The target was the flagellar basal body rod protein FlgB from a Planctomycetaceae bacterium.

Target sequence: MLTIHPQLGSLLRAANYSSLRHQVLSRNLANVNTPNYQREDVEMAEPSPASSAGPQDLSTSGLRIVKVDSPSMRSDGNNVDIDAEIGAIQQNAMAYQTVTQLMSSHLDSMRRAIRGS

Starting minibinder sequence: MEKKKEKDEKKEILKEILEILKQVLKNLKAIRYLQLALAKFEANEDDDSPHSPDDKKPKMNPQEKMGEDFDKNLEEFEEIAKEFEELAKKEE

Modelled complex:
């Protein structure tokens, strides 16, 4: 039986980052008409040893949703920029695609190994 | 009882893999859905959407390429998920 920890675990963490970020960026876009809305983003803290875990609010450990404190040019105080948000969504989708492509290859190998037992 | 341990370990690993696959598929579909929605509005030059940038095509054809890559990736994950579901059923 293959272990699923070493390589798949790392890929899963990266996938969870992009997945959470997708949800957060989508929420920003959905709130483009909400007065005084402060856009959020996701920080990956896993590479930093001092803050590797932080608060374990999520089972994904090392991921944090943060409010972005950028000034608003809008009269309603909302700091979401639609064009910037769409760009970030696309960039994040590219990252997710790359990670899941690697996961797909790894999972396929595990499927074949399990099938043989 | 010791023999039951080994069967339970295999069953637990398959369950964990299935949870991973379910989560990845859900996320791929969510990302793909938003990509399709954004691409549809960007391709619509008829000015019938309030969020359409009516003075220019939304500068993005990378969405089309990314959507194609996502579709292939989604299909692959669905196939893998089916295979693991079959394997999990065999453990029952």
């Amino acid at each position: 039986m293959l272990t699923i920890h070493p390589q798949l675990g790392s890929l899963l963490r990266a996938a969870n980052y992009s997945s959470l970020r997708h949800q957060v960026l989508s929420r920003n876009l959905a709130n483009v008409n909400t007065p005084n809305y402060q856009r959020e983003d996701v920080e990956m803290a896993e590479p930093s040893p001092a803050s590797s875990a932080g608060p374990q609010d999520l089972s994904t450990s090392g991921l944090r949703i943060v409010k972005v404190d950028s000034p608003s040019m809008r009269s309603d105080g909302n700091n979401v920029d639609i064009d910037a948000e769409i760009g970030a969504i696309q960039q994040n989708a590219m990252a997710y695609q790359t990670v899941t492509q690697l996961m797909s290859s790894h999972l396929d190998s595990m499927r074949r190994a399990i099938r043989g037992s | 009882m010791e023999k039951k341990k080994e069967k339970d370990e295999k069953k637990e690993i398959l369950k964990e893999i299935l949870e991973i696959l379910k989560q990845v598929l859900k996320n791929l579909k969510a990302i793909r859905y938003l990509q399709l929605a954004l691409a549809k509005f960007e391709a619509n030059e008829d000015d019938d959407s309030p969020h359409s940038p009516d003075d220019k095509k939304p500068k993005m054809n990378p969405q089309e390429k990314m959507g194609e890559d996502f579709d292939k990736n989604l299909e692959e994950f669905e196939e893998i998920a089916k295979e693991f579901e079959e394997l999990a059923k065999k453990e029952e």

Every structure and outcome described here was computed, and none was measured.

## Design 1: Q23K/L34V/L87A

With Q23K/L34V/L87A, the binder was predicted to bind worse than the starting design. In its first helix, Val34 still reached FlgB's His22 but lost Ile89, and Lys23 gave up a faint contact with FlgB's Tyr96. In its second helix, Ala87 fell short of the target's Ile114 and Arg115. Shortening the leucines probably left less nonpolar surface buried.

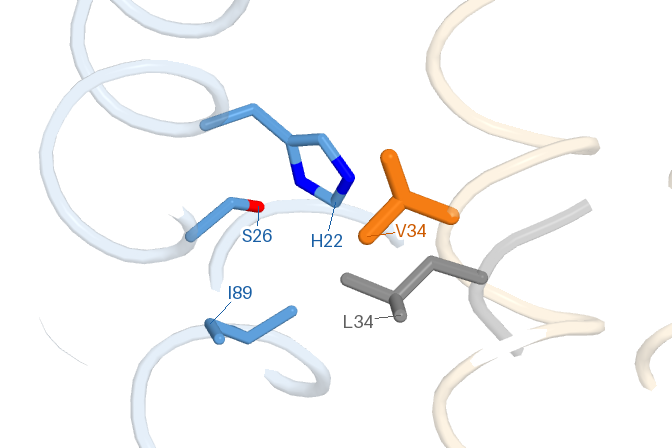
L34V near FlgB's His22, Ser26 and Ile89, with the old side chain gray, the new one orange and target residues blue. Only one of the repeated predictions is pictured each time, with dashes for its possible hydrogen bonds; the description keeps to bonds found in a majority of the models.

## Design 2: V24N/E83K/F84K

V24N/E83K/F84K was predicted to bind far worse than the starting design. No reliable placement emerged, so only the old contacts offered clues. The binder's Val24 had rested against FlgB's Thr100 and Met103, Phe84 against Leu107, Arg111 and Ile114, and Glu83 against Arg111. Polar groups on greasy surfaces and lysines beside an arginine were both plausible costs.

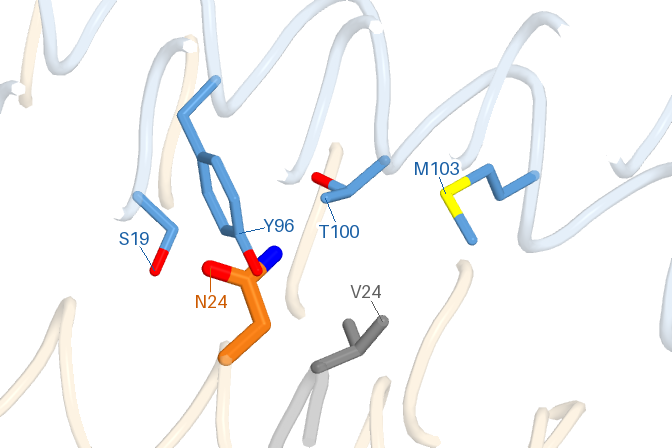
V24N laid onto the earlier design's pose, with FlgB's Ser19, Tyr96, Thr100 and Met103.

## Design 3: I31M/D69A

The modelled interface improved greatly with I31M/D69A, which became the running best. The binder's Met31 kept FlgB's His22 and Tyr96 and exchanged Ala93 for Ser19. Ala69 only grazed the target's Gln97, to which Asp69 had made a backbone hydrogen bond. Nearby, binder Asn27 gained a hydrogen bond to FlgB's Asn16. Flexible methionine may have fitted better than branched isoleucine, and alanine favors helices, but neither substitution was tested alone.

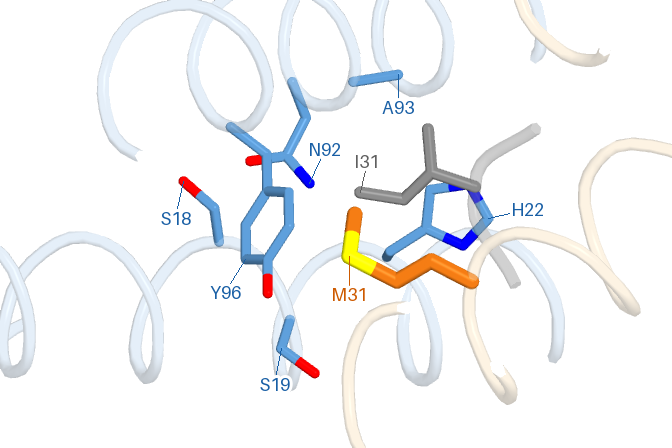
I31M among target residues including Ser19, His22, Ala93 and Tyr96.

## Design 4: Q35I/N73Y

Q35I/N73Y made the modelled interface deteriorate sharply from the running best. The binder's Ile35 touched FlgB's Ala93 but could not make glutamine's hydrogen bond to His22. Tyr73 bonded to the target's Gln101 in place of Gln97 and Thr100. Farther away, binder Ile13 and Ile17 lost contacts with FlgB's N-terminal loop. The new contacts apparently did not repay these losses.

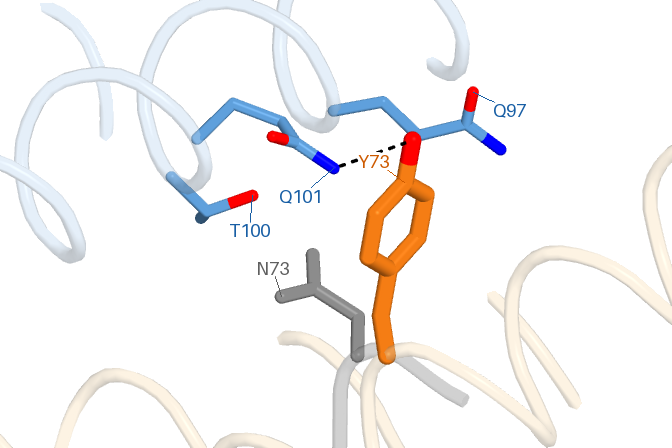
N73Y beside the target's Gln97, Thr100 and Gln101.

## Design 5: N27Q

N27Q alone was predicted to bind better and joined the running best. The binder's Asn27 had hydrogen-bonded to FlgB's Asn16 and Ser19. Gln27 kept the bond to Asn16, still lay against Ser19, and now both touched and bonded to Tyr96. The extra methylene probably gave the amide enough reach to bridge two target helices.

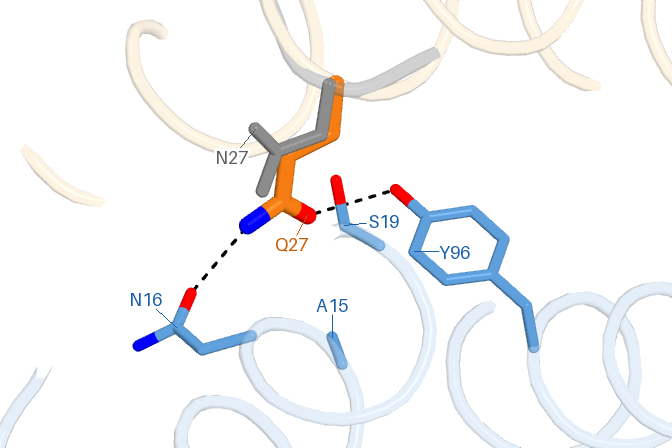
N27Q with FlgB's Ala15, Asn16, Ser19 and Tyr96.

## Design 6: L38N/F41Q/N73R

With L38N/F41Q/N73R, the modelled interface improved, and all three substitutions were carried into the running best. The binder's Asn38 left FlgB's Ile89 for Leu29 and a hydrogen bond to Ser26, while Gln41 preserved phenylalanine's contact with Leu29. Arg73 kept the bond to the target's Thr100 and added bonds to the side chain and backbone of Gln97. Binder Glu45 also gained a bond to FlgB's Asn33. Arginine's long, donor-rich side chain plausibly suited its polar patch, though its share of the gain was not isolated.

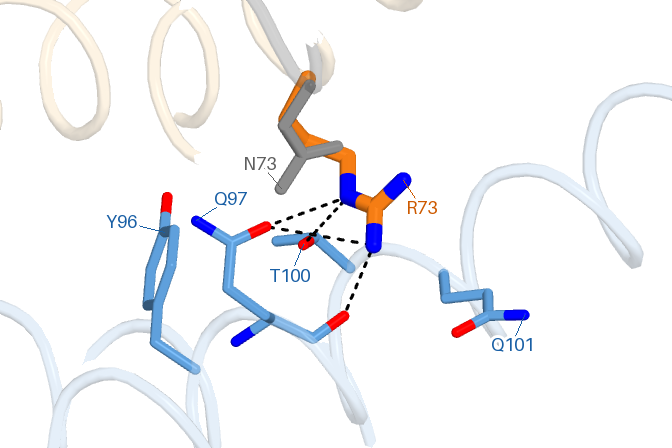
N73R alongside FlgB's Tyr96, Gln97, Thr100 and Gln101.

## Design 7: Q35E/F70N

Q35E/F70N was predicted to bind worse than the running best. The binder's Phe70 had spanned FlgB's His22 and Gln97, whereas the smaller Asn70 merely brushed Gln97. Position 35 stayed marginal as glutamate, and binder Met31 lost the target's Ser19. Removing the ring may have left a gap between the helices.

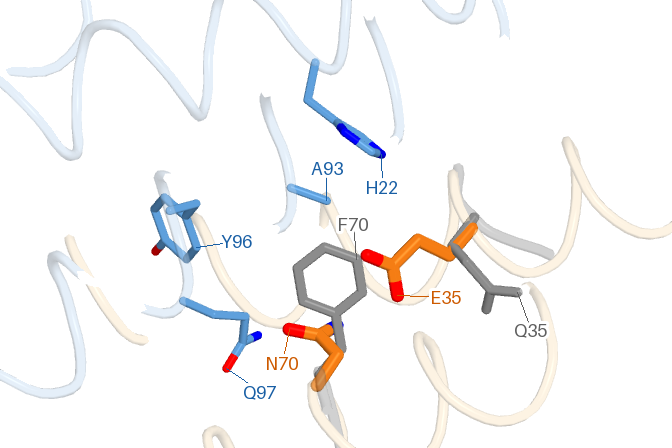
F70N and Q35E near the target's His22, Ala93, Tyr96 and Gln97.

## Design 8: Q35H/A69K/R73K

Relative to the running best, the modelled interface deteriorated with Q35H/A69K/R73K. The binder's Lys73 bonded to FlgB's Gln101 but lost arginine's bonds to Gln97 and Thr100. Lys69 made less contact with Gln97 than alanine had, and His35 only skimmed the target's His22. Keeping the positive charge at position 73 was apparently no replacement for arginine's geometry, although the other substitutions may have contributed.

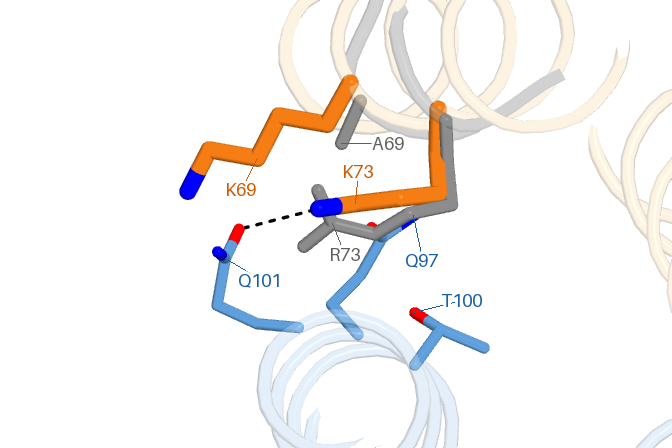
R73K and A69K with FlgB's Gln97, Thr100 and Gln101.

## Design 9: Q63L

Q63L was predicted to bind about as well as the running best and was not kept. Early in the binder's second helix, Leu63 met FlgB's Ile86 and Gln90, where glutamine had made no lasting contact. However, binder Leu34, Met66 and Ala69 lost the target's His22, Gln90 and Gln97, respectively. Gains and losses seemed to cancel.

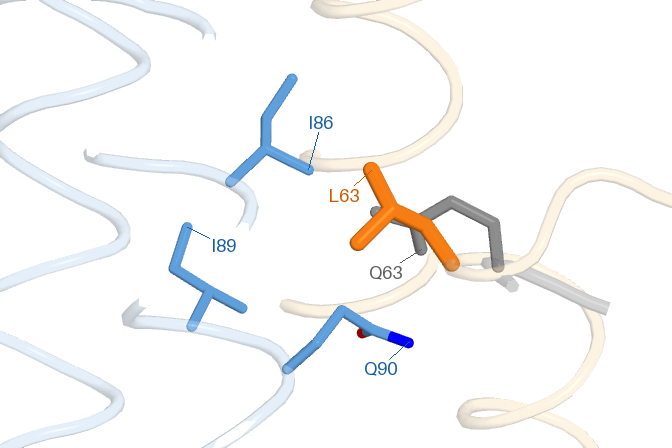
Q63L near the target's Ile86, Ile89 and Gln90.

## Design 10: E12A/F84W

The modelled interface was essentially unchanged by E12A/F84W, so the running best stood. Binder position 12 had no stable contact before or after. Trp84 retained FlgB's Leu107 and Arg111 and extended to Met110 and Ile114. The site accommodated the larger ring, but the contacts did not explain why wider coverage brought no benefit.

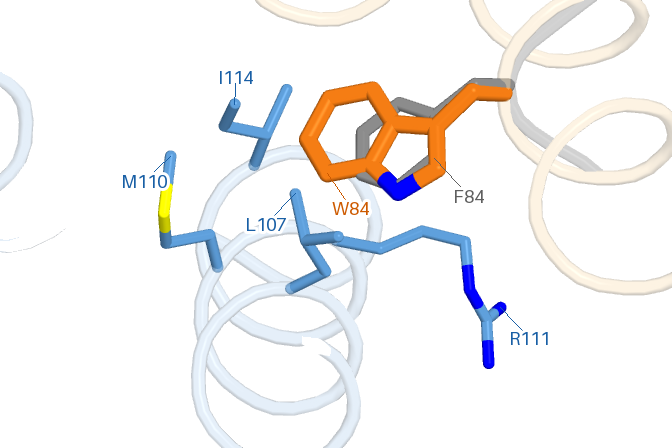
F84W with FlgB's Leu107, Met110, Arg111 and Ile114.

## Design 11: L25I/P62R/K90E

L25I/P62R/K90E came out level with the running best in predicted binding and was set aside. Binder positions 25 and 90 stayed clear of the target. Arg62 hydrogen-bonded to FlgB's Gln90, which proline had only grazed. A bond at the interface's edge competes with water, which may be why it added so little.

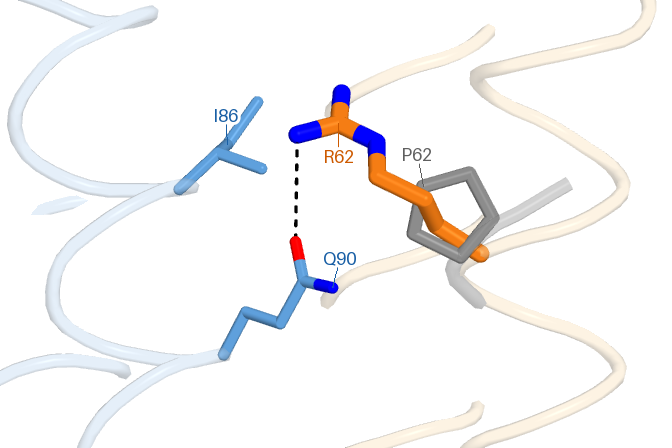
P62R beside the target's Ile86 and Gln90.

## Design 12: L14F/I17V/V24S

With L14F/I17V/V24S, predicted binding fell far below that of the running best. The binder's Phe14 held FlgB's Ile114, as leucine had. Val17, however, scarcely reached the target's Ile4, Leu107 and Met110, and Ser24 loosened the contact with Met103. Both smaller side chains probably underfilled the hydrophobic core. Position 24 had also turned polar in design 2, again with other substitutions and a large predicted loss.

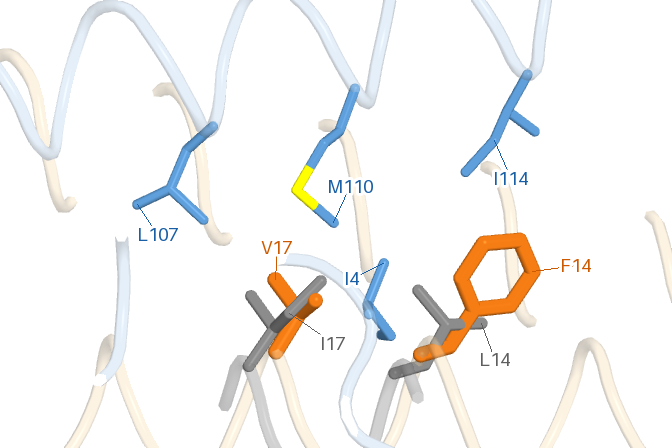
I17V and L14F with FlgB's Ile4, Leu107, Met110 and Ile114.

## Design 13: K10P/L21F/E83D

K10P/L21F/E83D was predicted to bind worse than the running best. The binder's Pro10 lost lysine's contacts with FlgB's Leu2 and Ile114. Phe21 pressed more fully against the target's Leu107, and Asp83 preserved the salt bridge to Arg111. Proline, which disrupts helical hydrogen bonding, was a likely cause, but the bulkier Phe21 could not be excluded.

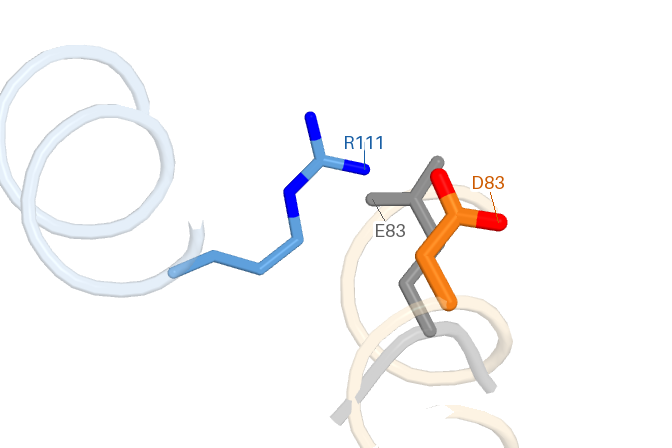
E83D next to the target's Arg111.

## Design 14: I17W/L28K/L34N

The modelled interface deteriorated greatly from the running best with I17W/L28K/L34N, and the binder shifted position. Its Trp17 left FlgB's Ile4 and Met110 for Leu8, Leu12 and Met103, while keeping Leu107. Lys28 abandoned the target's Tyr96 for a hydrogen bond to Ser19, and Asn34 lost its hold on FlgB's His22, Gln23 and Ser26. An oversized ring and the loss of both leucines plausibly combined to unseat the helix.

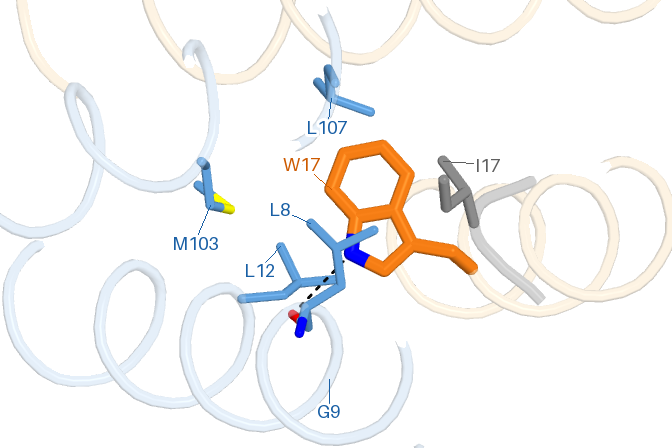
I17W with the old binder laid onto the new pose, near FlgB's Leu8, Leu12, Met103 and Leu107.

## Design 15: I13T/K59F/K90E

I13T/K59F/K90E made no real difference to predicted binding, and the running best remained. The binder's Thr13 kept FlgB's Leu2 but released Thr3 and Ile4. Position 59, in the binder's loop, and position 90 never engaged the target consistently. This part of the contact with FlgB's N-terminal loop seemed dispensable.

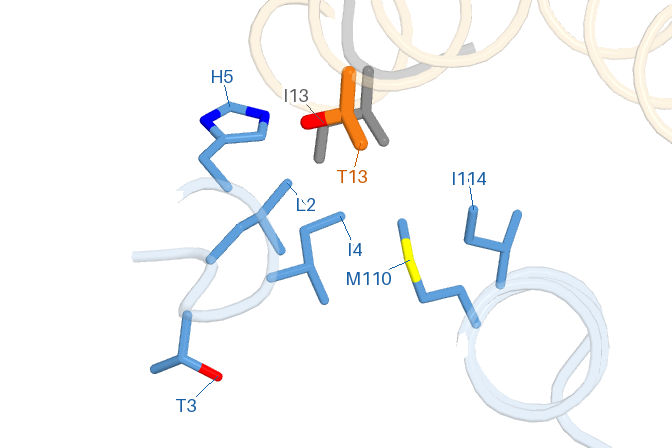
I13T among target residues including Leu2, Thr3 and Ile4.

## Design 16: E76K

Reversing a charge with E76K left predicted binding on a par with the running best, and it was not adopted. The binder's Lys76 traded glutamate's hydrogen bond to FlgB's Ser104 for simple contact there and a salt bridge with Asp108. Binder Glu83 also came near that aspartate, and their like charges may have offset any gain.

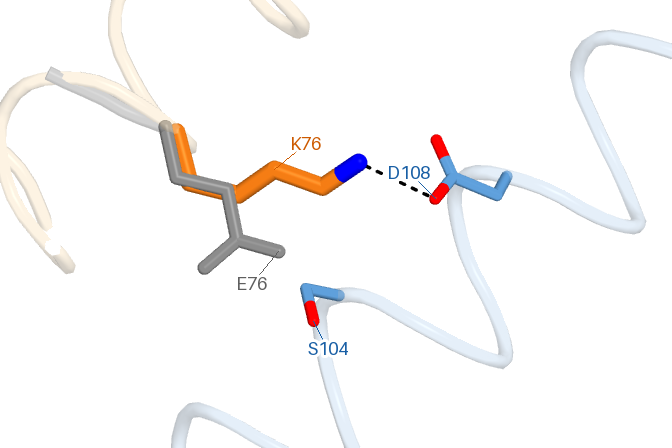
E76K with the target's Ser104 and Asp108.

## Design 17: L21F/L87F

L21F/L87F was predicted to bind worse than the running best. The binder's Phe21 again leaned on FlgB's Leu107, while Phe87 kept Arg115 and exchanged Arg111 for Ile114. Along the first helix, binder Ile13, Ile20 and Gln23 lost the target's Leu2, Leu12 and Asn16, respectively. The extra bulk may have displaced that helix. L21F had now appeared in two designs with poorer predictions, though never alone.

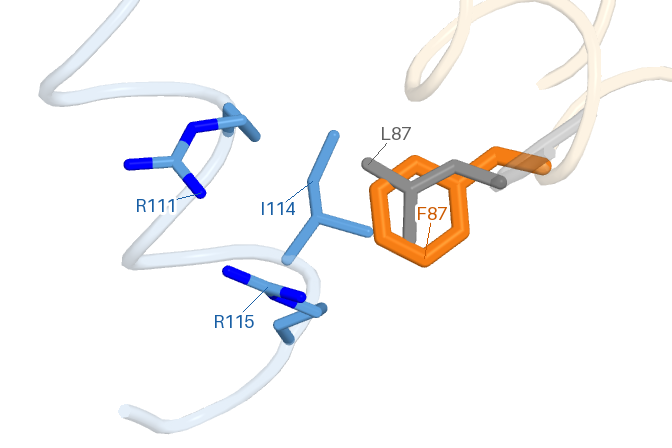
L87F beside FlgB's Arg111, Ile114 and Arg115.

## Design 18: E42L/F84W

With E42L/F84W, the modelled interface neither improved nor deteriorated appreciably against the running best, which stayed in place. The binder's Leu42 added FlgB's Leu29 and Ile82 to its contact with Ile86, and Trp84 again extended to Met110 and Ile114. Meanwhile, binder Ile13 lost the target's Leu2 and Phe70 lost Gln97, perhaps offsetting the added coverage.

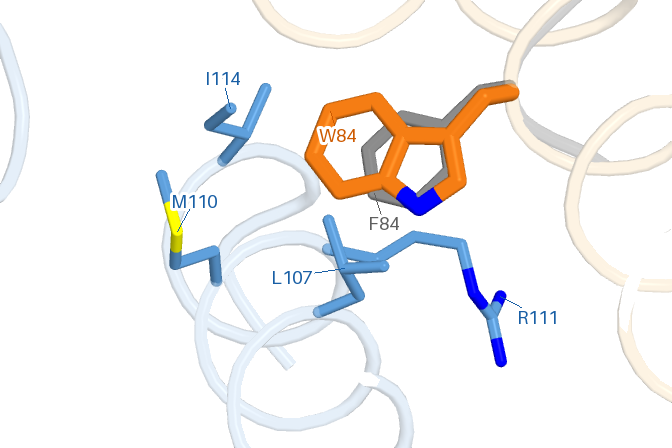
F84W against the target's Leu107, Met110, Arg111 and Ile114.

## The resulting binder

The best design overall was design 6, carrying N27Q/I31M/L38N/F41Q/D69A/N73R. It was predicted to bind far better than the starting design, with a confidently modelled interface.

Final sequence: MEKKKEKDEKKEILKEILEILKQVLKQLKAMRYLQLANAKQEANEDDDSPHSPDDKKPKMNPQEKMGEAFDKRLEEFEEIAKEFEELAKKEE

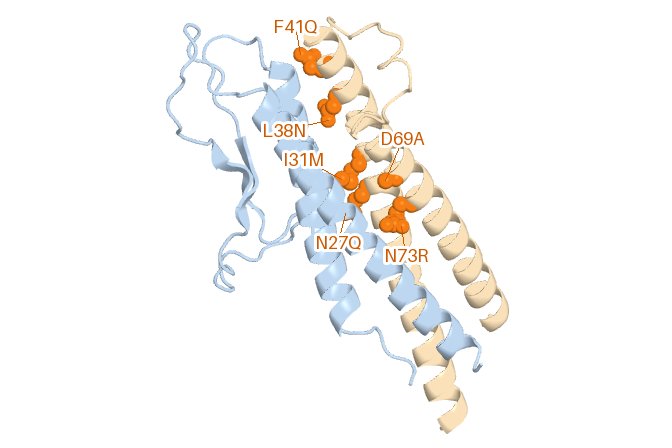
The final complex, with FlgB pale blue, the binder pale orange and side chains that differ from the start as orange spheres.

## What FlgB asked of a binder

The predictions favored closely fitted nonpolar side chains over FlgB's Ile4, Met103, Leu107, Met110 and Ile114, supplied by the binder's Leu14, Ile17, Val24 and Phe84. Around the target's His22 and Tyr96, they favored binder Leu28, Met31, Leu34 and Phe70. Leucine also suited binder position 87, beside FlgB's Arg111 and Arg115.

At polar sites, the predictions favored side chains with the reach to link several partners. The binder's Gln27, bridging FlgB's Asn16 and Tyr96, was the only gain traced to a single substitution. Binder Arg73 against the target's Gln97 and Thr100, Asn38 against Ser26, and Ala69 beside Gln97 were favored as parts of combinations. An acidic residue at binder position 83 complemented FlgB's Arg111.

The predictions argued against shrinking the nonpolar anchors or making them polar, and against tryptophan at binder position 17, phenylalanine at 21, proline at 10, and tyrosine or lysine at 73. Every design replacing binder Gln35 also fared worse. All these warnings came from combined substitutions, so individual blame remained uncertain. New contacts at binder positions 42, 62, 63, 76 and 84 brought no clear predicted gain, suggesting that preserving the central fit mattered more than enlarging the interface.